Scientist: What surface of this Rhodobacterales acylphosphatase does the antibody Fv cover?

The target sequence is: MLRPMAVRTIISGRVQGVGFRAFTRDAARSRDLRGWVRNRDDGTVEAHVEGPDREIESLLTELGRGPTFGSVSSVETEDVDDTGATGFEIRR

The starting design is: VH: EVQLVESGAEVKKPGSSVKVSCKASGYTFSLHSIHWVRQAPGQGLEWMGGIQPFLGTAYYAQKFQGRVTITADESTSTAYMELSSLRSEDTAVYYCARRPSIGIQGLDVWGQGTTVTVSS VL: QSALTQPASVSGSLGQSVTISCTGTSSDVGNLKGVSWYQQHPGKAPNLMIYETTRQSGVSNRFSGSKSGNTASLTISGLQAEDEADYYCSSRIANLRTVFGGGTKLTVL

In silico complex, binder last:
């Protein structure tokens, strides 16, 4: 049974300055997932993703593959509260 | 039903290596991490390392860096832990355990444990 | 020693409550992220009881988890004989890394 959910995701690796946030936005939008993505000061990428479990799992798998010139070393997640986000955007 | 089934008990000589397998079933293997935790007789739990199968990236406790190799085979849904240069103090039960990437993210499913005995 | 400190043993009488503490001893675990509690009976694999404050399916509501600062606590109320076991806390840190406490032996008197 699908549960409505949101996850906070921290993605490590060579993930900044390689188009990763735009990749994440487009991949999330194509799945009708909601939320945002941003760079963090420690070199990681943070995403907040709201939607069905199956679509979130599909997104996380694709993020692990990343853009051709980036590389992901880990994808870590936490369950968080759904905030009622509309759309999916890049944040500062 | 989510299950992790480990390979059978091993008796090894000092200086040799052991490779324990952990066959997963009942869930999407690639996304959720597999962790290796050992327990020497009468001792506590000791995290050795873990892997995210879809990334193939493994991380190790510093104590084991250089002696342990953790891998995963997505085609067989099986994780492996190989420990080299065995010593008598490596005698322990070796567990594999799953940590989901979504939902309750503790080590929620454990293998039955593999006893490795290192003696001459 | 361990980056997470637990008392070596605790005891309580049938029907009473006990609390087992788990304290971070380094900056890496000072905030105790993703704290989990495991029960282990002799000869058995550990069993996840609680992740943060959420009980695993089938775990009695006599078990509860809490956190204050760098200390997490497992409270077991209405002690029963089968609660006699070893209890471990763990914490998550970056890059899949996990640390366990040294374990606490619970004796039910």
């Amino acid at each position: 049974m699908l549960r409505p959910m949101a996850v906070r995701t921290i993605i490590s690796g060579r993930v900044q300055g390689v188009g990763f946030r735009a990749f994440t936005r487009d991949a999330a939008r194509s799945r009708d997932l909601r939320g945002w993505v941003r760079n963090r000061d420690d070199g990681t990428v943070e995403a907040h993703v709201e939607g069905p479990d199956r679509e979130i799992e599909s997104l996380l798998t694709e993020l692990g593959r990343g853009p051709t010139f980036g590389s992901v070393s880990s994808v870590e997640t936490e369950d968080v509260d759904d905030t009622g986000a509309t759309g999916f955007e890049i944040r500062r | 039903e989510v299950q992790l089934v480990e390979s059978g008990a091993e008796v090894k000589k000092p200086g040799s290596s052991v490779k324990v397998s952990c066959k997963a079933s009942g869930y999407t293997f690639s996304l959720h991490s597999i962790h290796w935790v050992r327990q020497a007789p009468g001792q506590g739990l000791e995290w050795m390392g873990g892997i995210q199968p879809f990334l193939g990236t493994a991380y190790y406790a510093q104590k084991f860096q250089g002696r342990v190799t953790i891998t995963a085979d997505e085609s067989t849904s099986t994780a492996y832990m190989e420990l080299s240069s065995l010593r008598s103090e490596d005698t322990a039960v070796y567990y594999c355990a799953r940590r989901p990437s979504i939902g309750i993210q503790g080590l929620d499913v454990w293998g039955q444990g593999t006893t490795v005995t290192v003696s001459s | 020693q361990s980056a997470l400190t637990q008392p070596a043993s605790v005891s309580g009488s049938l029907g009473q409550s006990v609390t087992i503490s788990c304290t971070g001893t380094s900056s890496d675990v000072g905030n105790l992220k993703g704290v989990s509690w495991y029960q282990q009976h002799p000869g058995k694999a550990p069993n996840l009881m609680i992740y943060e404050t959420t009980r695993q399916s089938g775990v009695s509501n006599r078990f509860s988890g809490s956190k204050s600062g760098n200390t997490a606590s497992l409270t077991i109320s209405g002690l029963q004989a089968e609660d006699e076991a070893d209890y471990y806390c763990s914490s998550r840190i970056a890059n899949l890394r996990t640390v366990f406490g040294g374990g606490t032996k619970l004796t039910v008197l």

Colleague: It covers a helix and the neighbouring edge of a beta sheet, a patch of hydrophobic side chains, acidic residues and exposed backbone. All structures and binding effects here are computed, not measured. Numbering runs sequentially along each chain, and binder residues are labelled heavy or light.

Scientist: In the first trial, does binding survive heavy tyrosine 59 to serine intact?

Colleague: No, it is predicted to weaken. In CDR-H2, heavy Tyr59 hydrogen-bonds to the backbone of target Ser73. Serine is probably too short to reach, though the variant cannot be placed reliably.

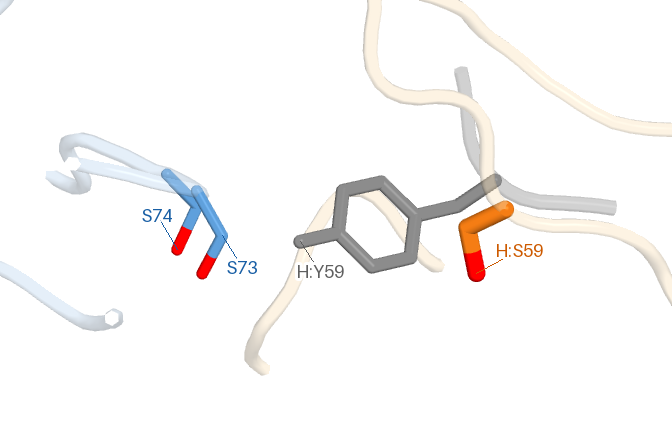
Heavy tyrosine 59 to serine, with the old side chain gray, the new one orange, and target Ser73 and Ser74 blue. Dashes in these pictures mark polar contacts in a single prediction; the text counts only contacts that most of the models share.

Scientist: After light lysine 33 to arginine, how well does it bind?

Colleague: Far less well, by prediction, with no dependable binding geometry. Light Lys33 in CDR-L1 only grazes target Glu78, and arginine keeps the charge, so the contacts don't explain the drop.

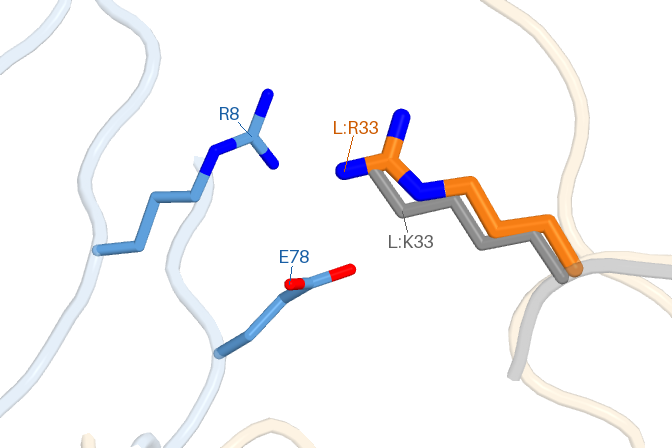
Light lysine 33 to arginine, overlaid on the earlier pose near target Arg8 and Glu78.

Scientist: True or false: heavy leucine 55 to asparagine boosts affinity.

Colleague: False; predicted affinity falls sharply. Heavy Leu55 in CDR-H2 rests against target Gly64, Val72 and Ser74, between helix and strand. The variant's placement is uncertain, but a polar amide probably replaces that hydrophobic packing poorly.

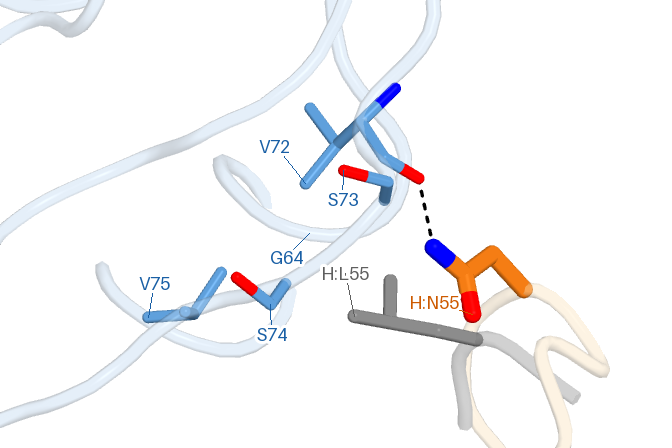
Heavy leucine 55 to asparagine, beside target Gly64, Val72 and Ser74.

Scientist: Before I order heavy glycine 103 to tyrosine, does it hurt binding?

Colleague: Yes, modelled binding suffers badly. Heavy Gly103 in CDR-H3 hydrogen-bonds through its backbone to target Asp79. With tyrosine no clear pose emerges; a rigid ring may fit this acidic corner poorly.

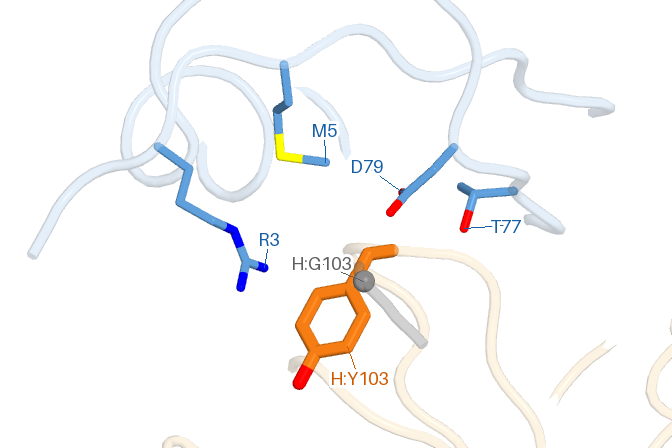
Heavy glycine 103 to tyrosine, overlaid on the earlier pose near target Met5 and Asp79.

Scientist: Does heavy isoleucine 102 to asparagine bind more tightly or more loosely than the incumbent, our best design so far?

Colleague: Much more loosely, the prediction says. Heavy Ile102 sits against target Val7, Ile56, Glu57 and Leu60. Asparagine yields no trustworthy complex, plausibly because this largely greasy patch offers its amide little in exchange for shedding water.

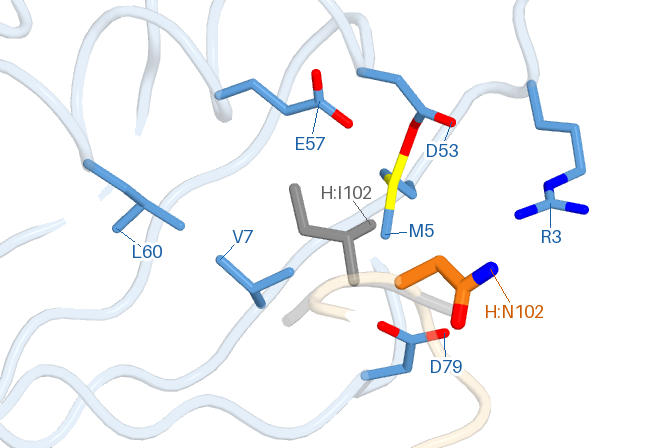
Heavy isoleucine 102 to asparagine, overlaid on the earlier pose near target Val7, Glu57 and Leu60.

Scientist: Is heavy leucine 55 to tyrosine a downgrade?

Colleague: Yes, a large predicted downgrade, with the pose unresolved. Since asparagine also fares badly, the space by target Gly64 and Val72 seems to need both leucine's nonpolar character and its moderate size.

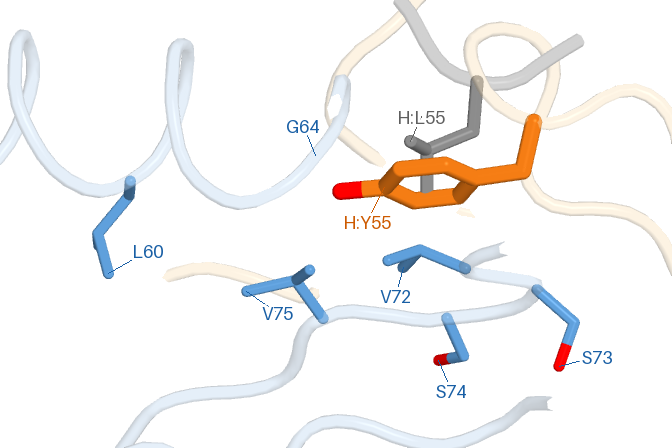
Heavy leucine 55 to tyrosine, beside target Gly64, Val72 and Ser74.

Scientist: Does binding survive heavy serine 101 to glutamate?

Colleague: No, it is expected to weaken greatly. The backbone of heavy Ser101 in CDR-H3 hydrogen-bonds to target Thr77. Glutamate's position is unclear, but it may force a charge against hydrophobic target Val7 and Leu60.

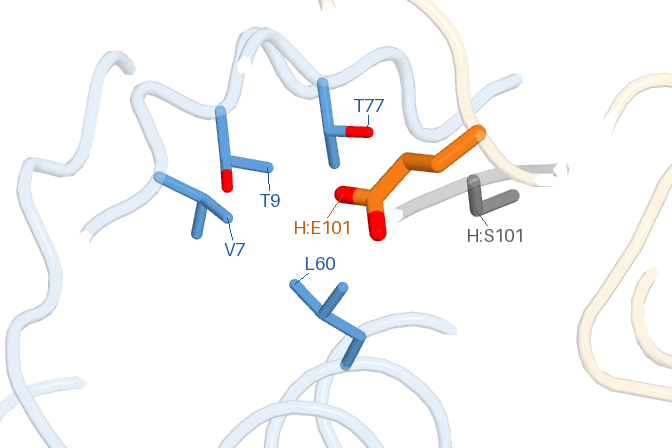
Heavy serine 101 to glutamate, overlaid on the earlier pose near target Val7, Leu60 and Thr77.

Scientist: How well does it bind after light lysine 33 to tyrosine?

Colleague: Far less well in the model, which settles on no reliable arrangement. Given arginine's result, lysine seems preferred here, for reasons its slight contact with target Glu78 doesn't reveal.

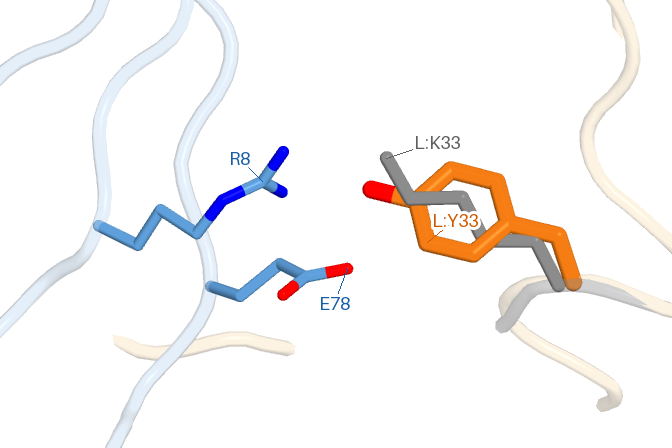
Light lysine 33 to tyrosine, overlaid on the earlier pose near target Arg8 and Glu78.

Scientist: True or false: heavy serine 101 to leucine raises affinity.

Colleague: True, predicted affinity rises greatly, and this becomes the incumbent. Leucine keeps the backbone bond to target Thr77 and adds packing against target Leu60, Val75 and Thr77, probably filling hydrophobic space that serine leaves empty. Heavy Tyr59 and light Asn95 gain contacts with target Ser74, and heavy Ile102 with target Thr77, while heavy Gly103 loses its bond to target Asp79.

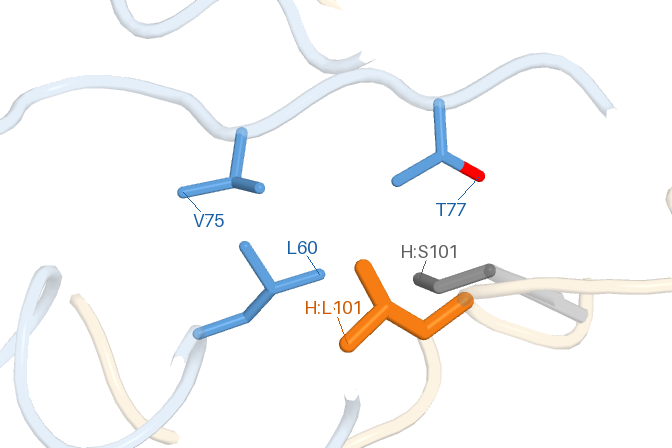
Heavy serine 101 to leucine, beside target Leu60, Val75 and Thr77.

Scientist: Before heavy glycine 106 to alanine goes on the order sheet, does it hurt?

Colleague: No, it is predicted to be essentially neutral, so the incumbent stays. Neither residue at this CDR-H3 position steadily touches the target. Elsewhere, heavy Thr57 picks up a bond to the target Ser73 backbone as heavy Tyr59 releases target Ser73 and Ser74.

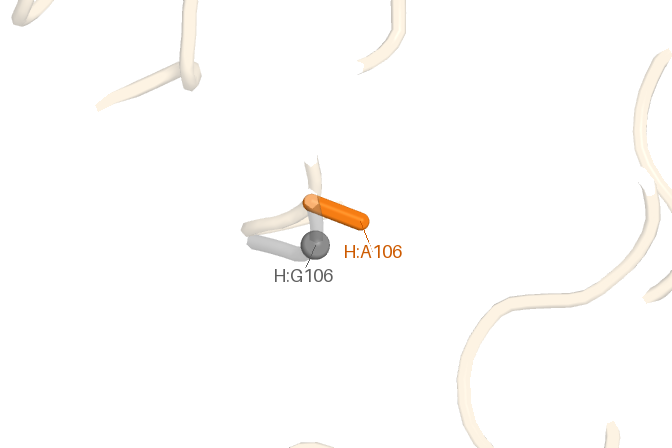
Heavy glycine 106 to alanine, with no target residue close enough to draw.

Scientist: Does light asparagine 95 to methionine make binding tighter or looser?

Colleague: Far looser, as computed. Light Asn95 in CDR-L3 hydrogen-bonds to target Ser74 and, through its backbone, to target Glu76. Methionine gives no convincing pose, perhaps because it lacks an amide to pair with this polar strand surface.

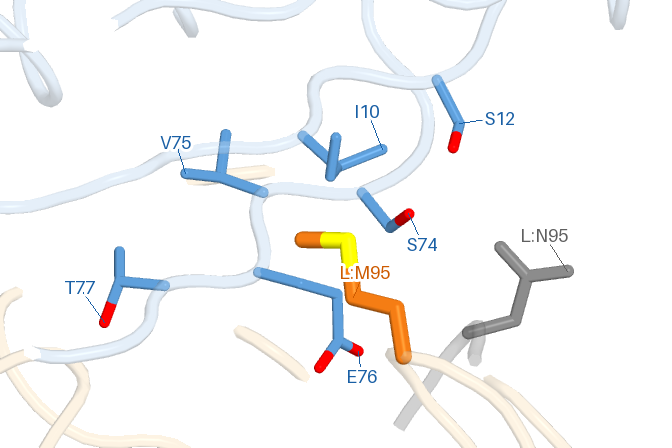
Light asparagine 95 to methionine, overlaid on the earlier pose near target Ser74 and Glu76.

Scientist: Should heavy glutamine 52 to tyrosine count as a downgrade?

Colleague: No, a predicted lateral move, and it isn't kept. Like heavy Gln52 in CDR-H2, tyrosine bonds to the target Val75 backbone. It also leans on target Ser74 and Val75 and bonds to target Glu76, while heavy Tyr59 loses a bond to target Ser73. Extra contacts need not bring a gain.

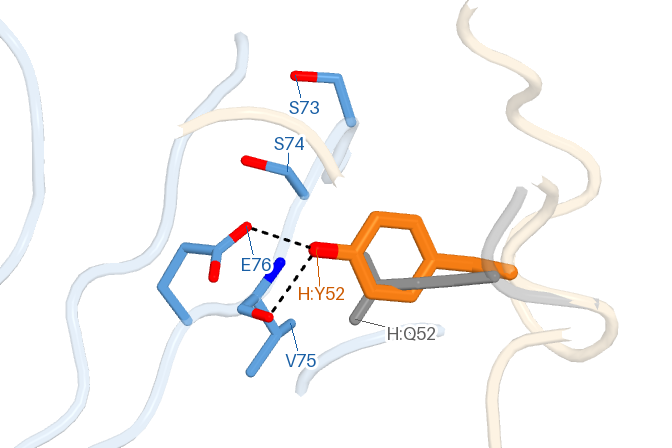
Heavy glutamine 52 to tyrosine, beside target Ser74, Val75 and Glu76.

Scientist: Does binding survive a trial combining heavy leucine 31 to isoleucine, heavy glycine 103 to arginine and light glutamine 56 to proline?

Colleague: Yes, and it is predicted to improve, so all three enter the incumbent. Where heavy Gly103 only brushes target Asp79, arginine forms salt bridges with target Asp53 and Asp79 and bonds to the target Met5 backbone. Heavy Ile31 in CDR-H1 keeps leucine's contact with target Thr61 and adds target Glu57. Light position 56 makes no lasting contact either way. Charge pairing is a plausible explanation, but no change is tested alone.

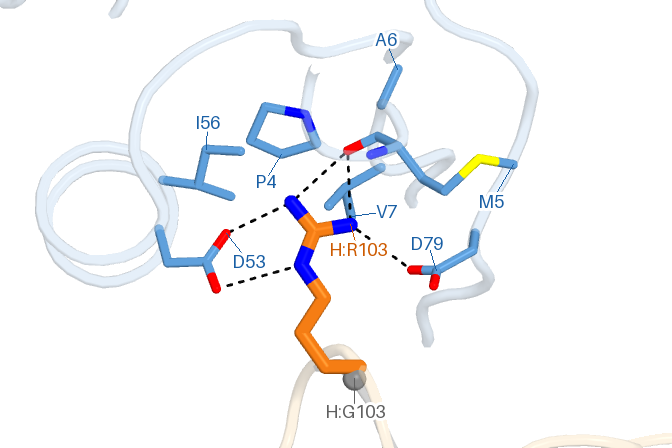
Heavy glycine 103 to arginine, beside target Met5, Asp53 and Asp79.

Scientist: After light alanine 94 to proline, how well does it bind?

Colleague: About as well as before, by prediction, and the incumbent stands. Both residues merely skim target Glu76 from CDR-L3.

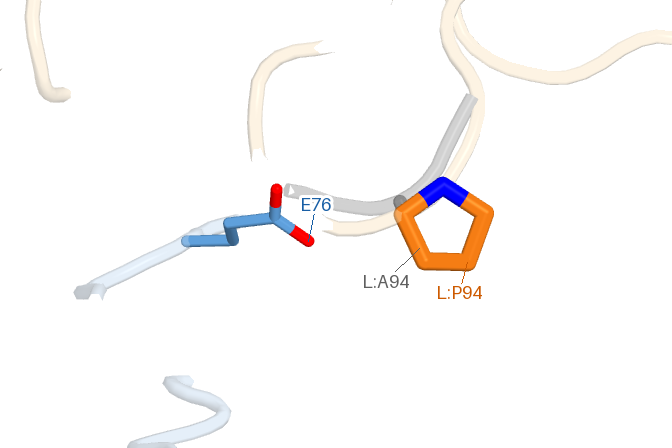
Light alanine 94 to proline, beside target Glu76.

Scientist: True or false: heavy leucine 101 to tryptophan boosts affinity.

Colleague: False; computed affinity goes down. Tryptophan keeps leucine's contacts, reaches target Thr61 and bonds to the target Val75 backbone. However, heavy Gln52 loses its own bond there, and heavy Leu55 and Tyr59 lose packing against target Val72 and Ser74, respectively. The large ring may be nudging CDR-H2 away.

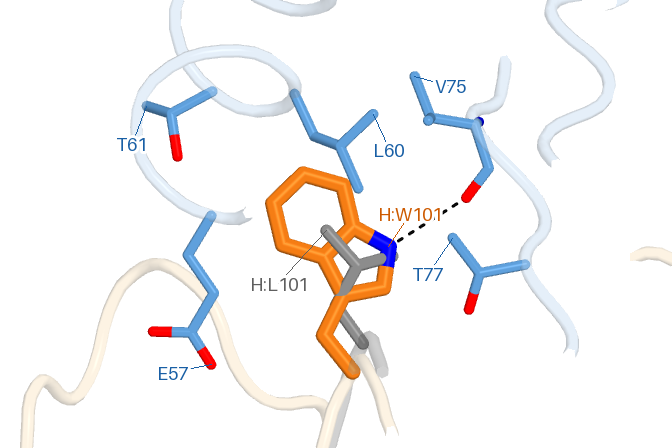
Heavy leucine 101 to tryptophan, beside target Leu60, Thr61, Val75 and Thr77.

Scientist: Before I order heavy glycine 106 to alanine on the present incumbent, does it hurt?

Colleague: No, here it is predicted to help, and it is kept. The position still has no steady target contact. Heavy Thr57 gains the bond to the target Ser73 backbone, while heavy Tyr59 loses its packing against target Ser74 and light Arg92 its bond to the target Thr77 backbone. These shifts don't explain the gain; alanine might steady a loop that now carries heavy Arg103.

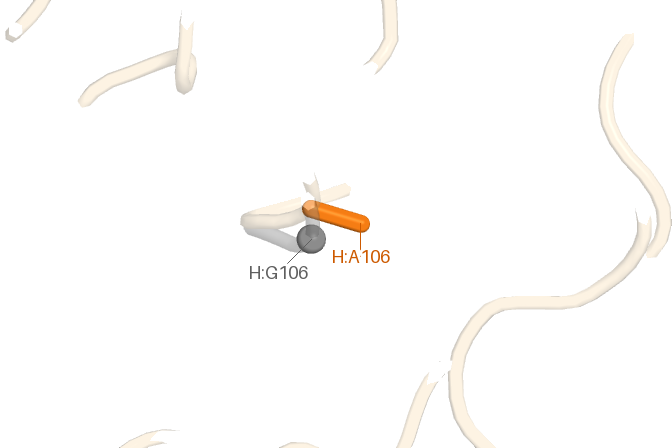
Heavy glycine 106 to alanine, with no target residue near enough to show.

Scientist: Is binding tighter or looser with heavy glutamine 52 to leucine?

Colleague: Neither; modelled binding is about level, and glutamine stays. Leucine gives up the bond to the target Val75 backbone, and heavy Phe54 also loses touch with that residue. The bond appears dispensable.

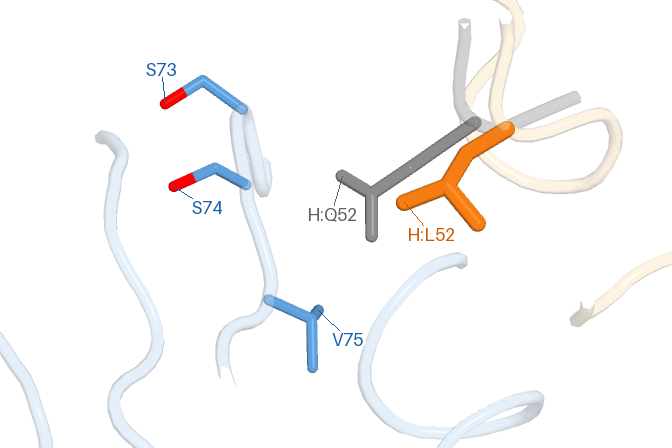
Heavy glutamine 52 to leucine, beside target Ser73, Ser74 and Val75.

Scientist: Is it a downgrade to combine heavy isoleucine 31 to serine, heavy glutamine 52 to leucine and heavy phenylalanine 54 to valine?

Colleague: No, the prediction is essentially a lateral move, and the incumbent holds. Heavy Ser31 trades packing against target Glu57 for a hydrogen bond to target Thr61, and heavy Leu52 again lacks steady contact. Heavy Val54 meets target Thr61 and Arg65, where phenylalanine covers target Thr61, Gly64 and Val75. Heavy His32 and Ile102 gain contacts as heavy Thr57 and Leu101 lose some, so the effects may cancel.

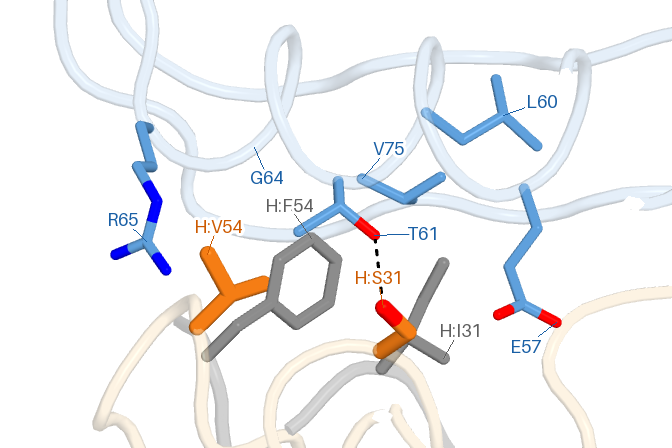
Heavy phenylalanine 54 to valine and heavy isoleucine 31 to serine, beside target Glu57, Thr61, Gly64 and Arg65.

Scientist: Which design is best overall?

Colleague: The one carrying heavy Ile31, Leu101, Arg103 and Ala106 with light Pro56. It is predicted to bind far better than the start, with a confidently modelled interface.

Its sequence is: VH: EVQLVESGAEVKKPGSSVKVSCKASGYTFSIHSIHWVRQAPGQGLEWMGGIQPFLGTAYYAQKFQGRVTITADESTSTAYMELSSLRSEDTAVYYCARRPLIRIQALDVWGQGTTVTVSS VL: QSALTQPASVSGSLGQSVTISCTGTSSDVGNLKGVSWYQQHPGKAPNLMIYETTRPSGVSNRFSGSKSGNTASLTISGLQAEDEADYYCSSRIANLRTVFGGGTKLTVL

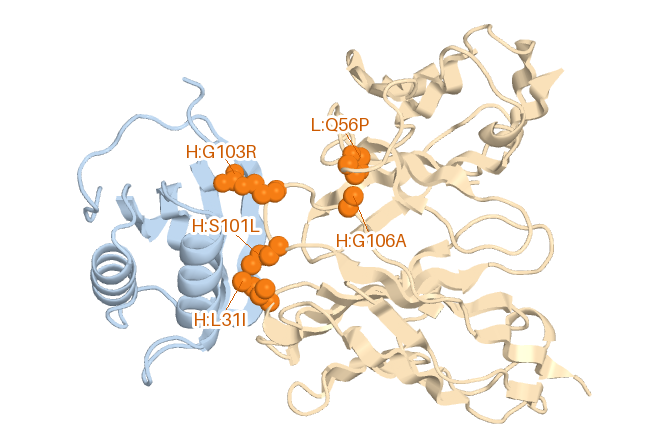
The whole final complex, with the target pale blue, the binder pale orange and side chains that differ from the start as orange spheres.

Scientist: So what does this target want from a binder?

Colleague: The predictions favor medium-sized hydrophobic side chains between its helix and sheet: heavy Leu55, Ile102 and Leu101, the last giving the clearest single gain. They favor hydrogen bonds along target Ser73 to Thr77, supplied by heavy Tyr59 or Thr57, heavy Gln105 and light Asn95. Heavy Arg103 appears to suit target Asp53 and Asp79, though its benefit is not isolated, and heavy Ala106 helps only in the later background. Heavy position 52 tolerates varied side chains.

They argue against polar or acidic replacements in the hydrophobic centre, aromatic rings at heavy positions 55, 101 and 103, shortening heavy Tyr59 to serine, and giving up light Lys33 or Asn95.